Q: The target is a cupin type-2 domain-containing protein from bacteria, and the binder is a nanobody, each numbered sequentially along its chain.

Target: MKQAINSTGTPMYLTNESEHDYRFGEYGPKYLTKGPRVHFGIVVITPGEAHPCHKHKTQEESFLVLEGECAVYVDGERVLIKQGDYLRCEPGESHLFRNESDKDFKSVFVKAPYSAEKDSVYIDWQPGQPFFKEE

Starting nanobody: QLQLVESGGGLVQAGGSLRLSCTASGSTVFMGWFRQGPGKEREFVAVIQVITGSTYYVDSVKGRFTISRDNAKNTLYLQMNSLKSEDTAVYYCAAIPFRSDPDDYYWGKGTRVTVSS

Folding the sequences together gives this model.
Amino acid sequence: MKQAINSTGTPMYLTNESEHDYRFGEYGPKYLTKGPRVHFGIVVITPGEAHPCHKHKTQEESFLVLEGECAVYVDGERVLIKQGDYLRCEPGESHLFRNESDKDFKSVFVKAPYSAEKDSVYIDWQPGQPFFKEE
Amino acid sequence: QLQLVESGGGLVQAGGSLRLSCTASGSTVFMGWFRQGPGKEREFVAVIQVITGSTYYVDSVKGRFTISRDNAKNTLYLQMNSLKSEDTAVYYCAAIPFRSDPDDYYWGKGTRVTVSS
Repeated sequence: MKQAINSTGTPMYLTNESEHDYRFGEYGPKYLTKGPRVHFGIVVITPGEAHPCHKHKTQEESFLVLEGECAVYVDGERVLIKQGDYLRCEPGESHLFRNESDKDFKSVFVKAPYSAEKDSVYIDWQPGQPFFKEE
Repeated sequence: QLQLVESGGGLVQAGGSLRLSCTASGSTVFMGWFRQGPGKEREFVAVIQVITGSTYYVDSVKGRFTISRDNAKNTLYLQMNSLKSEDTAVYYCAAIPFRSDPDDYYWGKGTRVTVSS
């Protein structure tokens, strides 16, 4: 079941993504680990679905696209990312993912550094609305 | 701590309808329903993104169940129509708080739905 803790206090950790459930069945994020130094997970967004706009106060969030493509609105500006692309959003850069294609989008996501406290700020913004970056 | 209070469960005959309600004590980004049938693991039923209104359903309930939300009352609903015996389960409200880590969701205590044939 669990990893063994060795005498150095930080055990090796091995897991398979199939051992972790997506937040809402086959949609949304799943974490492979939360800590000790990063949050690391896999996100799936099905055709026509979106992940709500949010930013992190102190964390960067980076993505490596494994499958498909997705529109990403970074501070309201649309960028298309596809298989093999790497995207990094800096702290304070809001991002909304919307799968405007007809195929599943799947990506690794990493939030760094690890934060035990809540670092996310959701933003009530959708494509088609004017974007105003708040200070 | 976000609190979720479900209501509306009960006994209903197959083909009937029930509406479940869930009131959240604070702001949420996602709200949804899961269920656990006798001898089964908890399974996803439906979710709504609070800000966008986007919804997603497990295939077995599409066309029969409708998830919706009253923003003013901070209340989530699940309208369950054309109920079948396999819909018998304890239904749990789930939510992701607005100010929390996106992966940290909270659970209600559940409300029992029994569909008799």

A: All structures and outcomes here come from computed predictions, not from measurements.

Q: Should I51R, in the nanobody's CDR2 loop, be considered a downgrade from the start, our first reference?

A: Yes, a predicted downgrade. Binder I51 only grazes target I123, D124 and Q126, yet with arginine the nanobody has no reliable placement. A long, charged side chain may fit this edge poorly, even with an aspartate nearby.

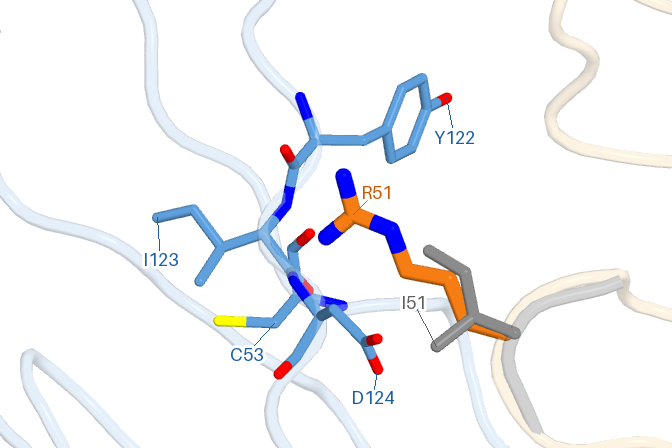
I51R laid onto the earlier pose near target Y122, I123 and D124, with the old side chain gray, the new one orange and target residues blue. Each close-up shows one of several predicted models, with close polar atoms joined by dashes; a bond that most other predictions lack is treated as absent in the text.

Q: Does F30E, in CDR1, weaken or strengthen binding?

A: It weakens predicted binding. Binder F30 rests against target F24 and P52, while the glutamate variant's pose is uncertain. A carboxylate is probably a poor substitute for a ring on this nonpolar patch.

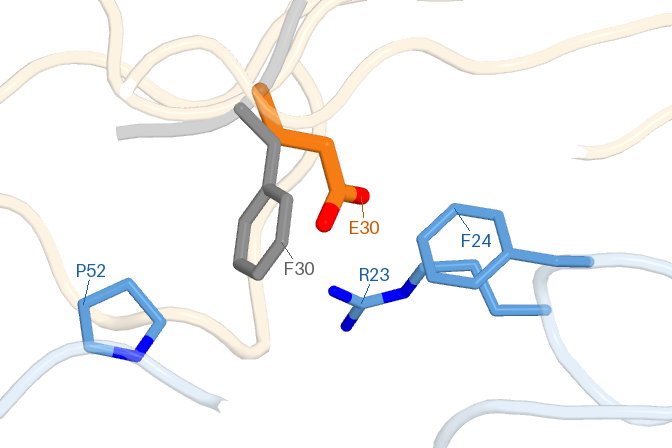
F30E with target R23, F24 and P52.

Q: Rate D103F, in CDR3: helps, hurts, or neutral?

A: It hurts in the prediction. Binder D103 forms salt bridges with target R23 and K34 and lies against Y31. The variant has no dependable pose. Phenylalanine cannot pair with those charges, which this version of the loop may rely on.

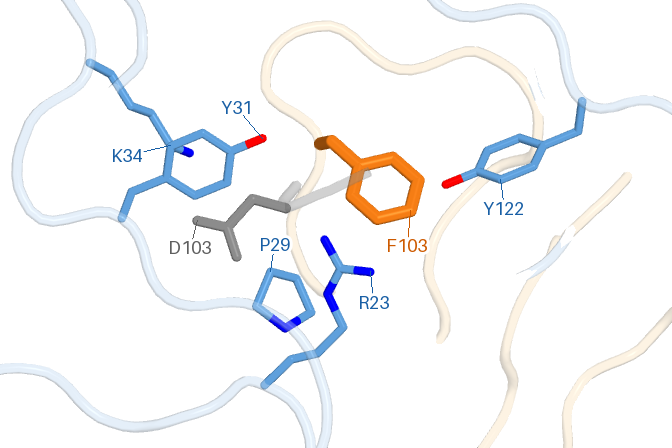
D103F laid onto the earlier pose, near target R23, Y31 and K34.

Q: Is D101S, in the same loop, a downgrade?

A: Yes, it is computed to be one. Binder D101 leans on target K118, and with serine no clear binding arrangement emerges. Serine may give up an attraction to the lysine without offering anything in return.

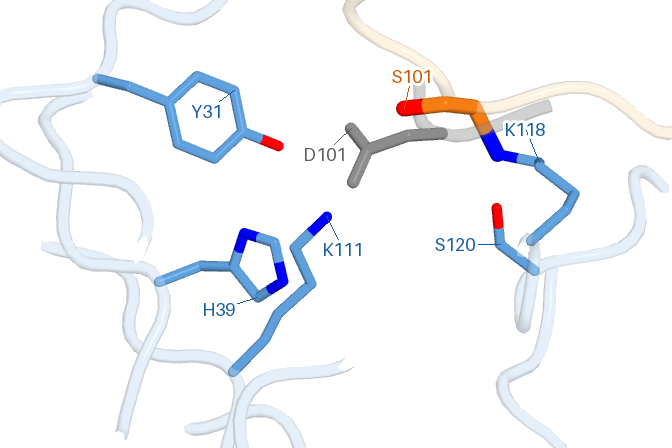
D101S with target residues including K118 and S120.

Q: Does I96W, near the base of CDR3, weaken or strengthen binding?

A: It is expected to weaken it. Binder I96 sits against target R23, whereas the variant cannot be placed with confidence. Tryptophan may be too bulky for that space.

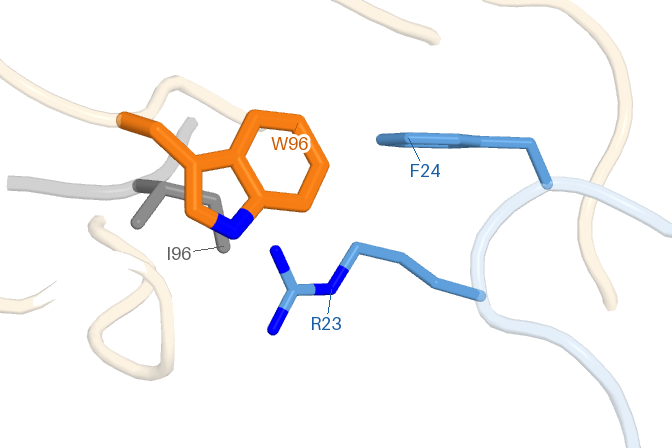
I96W beside target R23 and F24.

Q: How does Y56R, just past the CDR2 loop, rate?

A: It is predicted to hurt. Binder Y56 only brushes target F24 and E26, and arginine leaves the pose in doubt. Such light contacts do not readily explain the loss.

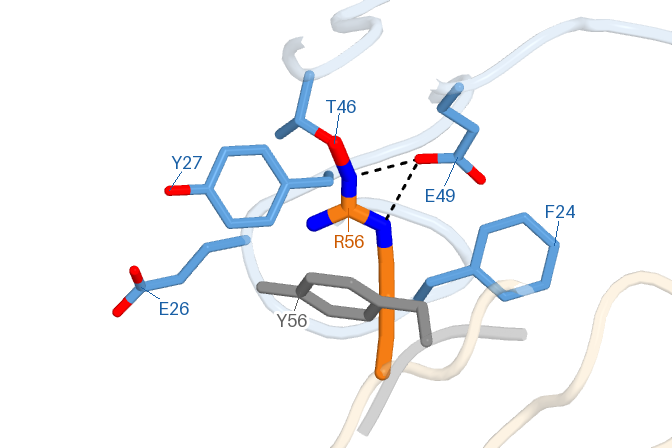
Y56R near target F24, E26 and Y27.

Q: Should R99D, in CDR3, count as a downgrade?

A: No, a predicted upgrade, and it becomes the reference. Binder R99 skims target K118 and S120, while D99 makes no consistent target contact. No new contact explains the gain, though removing a positive charge near K118 may ease repulsion.

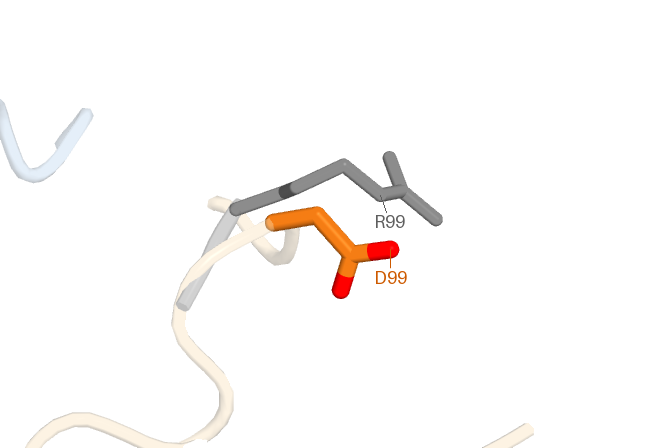
R99D, with the old binder laid onto the new pose.

Q: With R99D in place, does D103Q weaken or strengthen binding?

A: It greatly weakens predicted binding. In this reference, binder D103 still has a salt bridge to target R23, and the glutamine variant finds no convincing pose. Glutamine is polar but neutral, which suggests the charge matters while the loop sits this way.

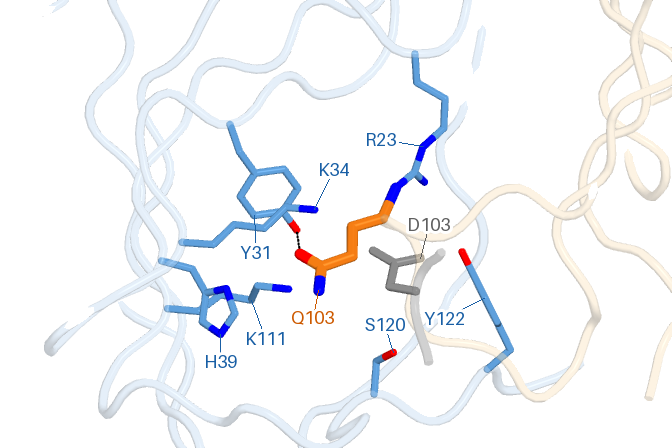
D103Q among target residues including R23, Y31 and K34.

Q: Does D101G help, hurt, or make no difference?

A: It helps in the prediction, making R99D+D101G the reference. Where binder D101 rested against target K118, G101 forms a backbone-to-backbone hydrogen bond with it. Glycine allows backbone shapes that other residues disfavor, which could explain why it gains where serine, tested before R99D, loses.

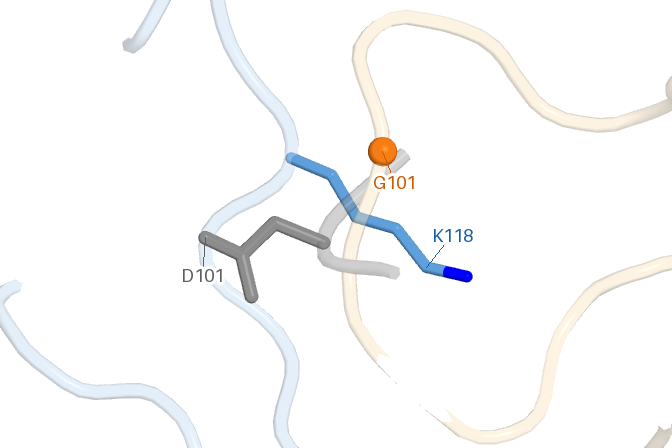
D101G beside target K118, with the old binder laid onto the new pose.

Q: Is S100Q, next door, a downgrade from that reference?

A: No, the prediction is essentially a lateral move, so S100 stays. Either residue makes only glancing contact with target K118. A hydrogen bond appears between binder S54 and target E49, without a clear overall benefit.

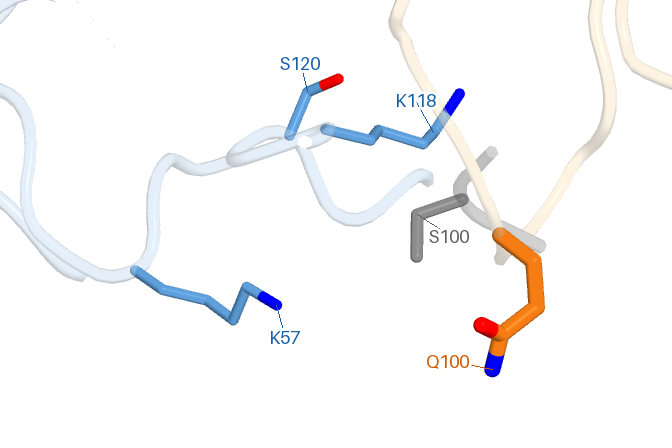
S100Q with target K57, K118 and S120.

Q: Does G101W weaken or strengthen binding?

A: It weakens modelled binding. Binder W101 presses against target R23, H51, S120 and Y122, but the backbone hydrogen bond to K118 is gone. A close backbone approach seems to be worth more here than added side-chain packing.

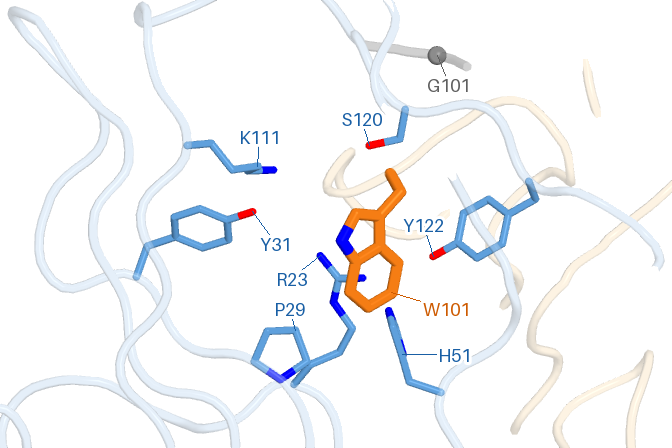
G101W near target R23, H51, S120 and Y122, with the old binder laid onto the new pose.

Q: Rate V47M, on the strand leading into CDR2: helps, hurts, or neutral?

A: Neutral in the prediction, so V47 stays. Valine and methionine both lie against target F24, suggesting that either nonpolar side chain serves. Binder Y56 gains a hydrogen bond to target E49, but the design ranks about the same.

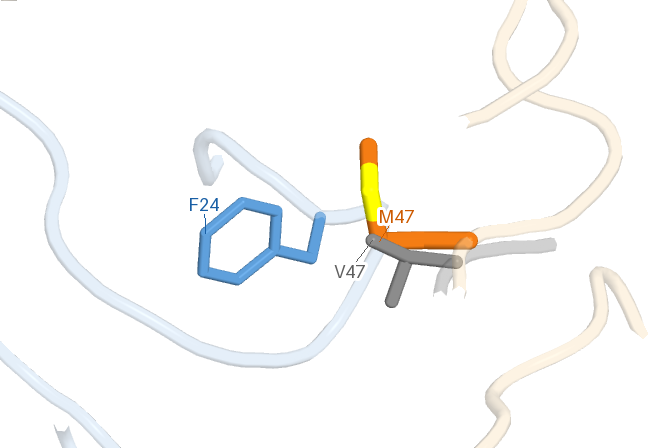
V47M next to target F24.

Q: Should V29W, in CDR1, be considered a downgrade?

A: Yes, this step is a computed downgrade. Binder V29 contacts target Y122, and tryptophan reaches P52 as well. The pose shifts, and binder Y56 settles against target F24. Making room for the large ring may cost more than the added contacts return.

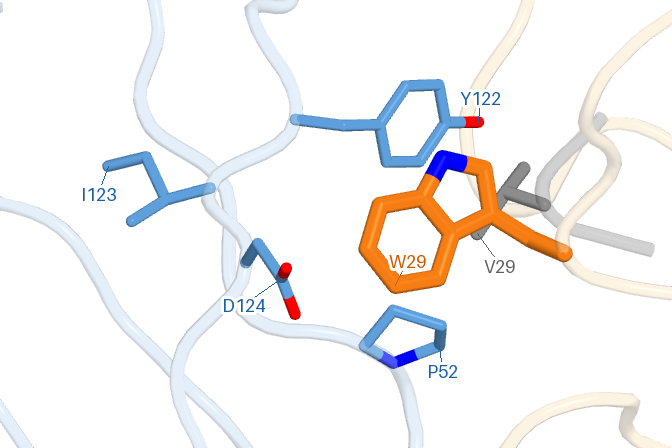
V29W with target P52, Y122, I123 and D124.

Q: Does F30R weaken or strengthen binding?

A: It sharply weakens predicted binding. Binder F30 now nestles against target F24, H51 and P52, and arginine leaves no trustworthy pose. Since glutamate also ranks worse, the likely problem is replacing a nonpolar ring with a charge of either sign.

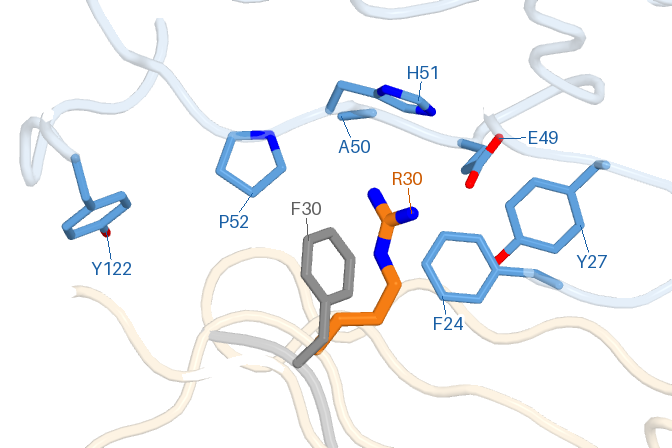
F30R among target residues including F24, H51 and P52.

Q: And D103K: helps, hurts, or neutral?

A: It is predicted to help greatly, and it is kept. In the reference carrying D101G, binder D103 no longer holds any steady target contact, so there is no salt bridge to lose, unlike in the phenylalanine and glutamine steps.

K103 itself only grazes target K118. Elsewhere, binder S54 gains a hydrogen bond to target E49, binder P97 meets target K118, and binder F98 makes a backbone-to-backbone hydrogen bond with target Y122. Binder Y105 loses its hydrogen bond to the backbone of target R23. The benefit therefore looks indirect, perhaps arising from how CDR3 settles.

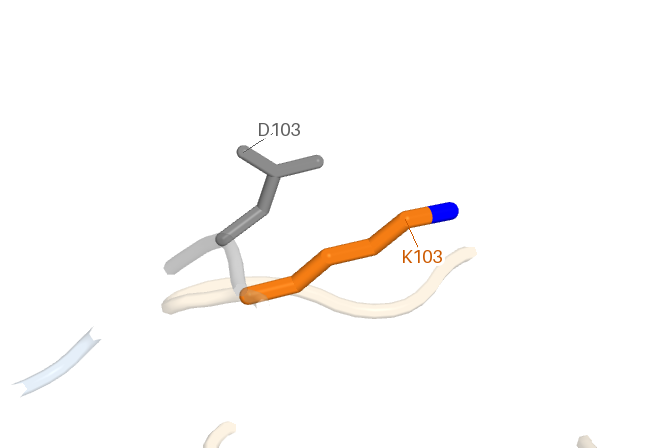
Close-up of D103K on the binder.

Q: Which design is the best overall?

A: R99D+D101G+D103K, which ranks far above the start and has a confidently predicted interface.

Its sequence: QLQLVESGGGLVQAGGSLRLSCTASGSTVFMGWFRQGPGKEREFVAVIQVITGSTYYVDSVKGRFTISRDNAKNTLYLQMNSLKSEDTAVYYCAAIPFDSGPKDYYWGKGTRVTVSS

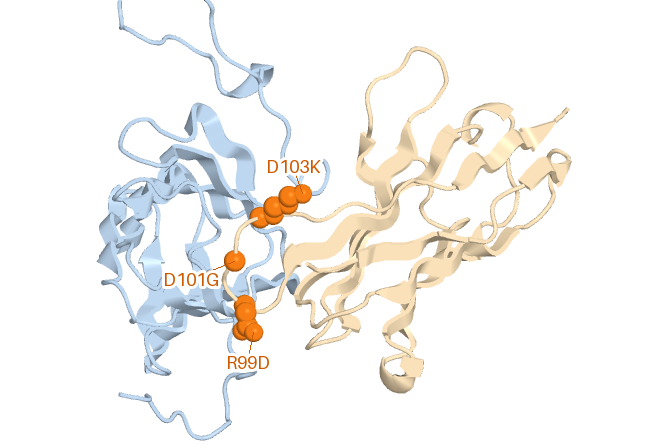
The whole final complex, with the target pale blue, the binder pale orange and side chains that differ from the start as orange spheres.

Q: What does this target want from a binder?

A: The predictions favor a nonpolar face over target F24 and P52. Binder F30, F44, V47 and Y56 gather on F24, while V29 and F30 cover P52. Position 30 does best with its aromatic ring, and 47 accepts valine or methionine. Isoleucine is preferred to the alternatives tested at 51 and 96, against target D124 and R23 respectively. Nearby, binder Q49 hydrogen-bonds to the backbone of target A50, and binder S54 to target E49.

In CDR3, they favor backbone pairing: binder F98, S100 and G101 bond to the backbone of target Y122, S120 and K118 respectively. The preferred loop has aspartate at 99, glycine at 101 and lysine at 103, with binder D104 forming a salt bridge to target K34. The lysine is tested only alongside the other two mutations, so its benefit may depend on them.

They disfavor charge at binder position 30, arginine at 51 or 56, tryptophan at 29, 96 or 101, and removing the acid at 103 while it still pairs with target R23.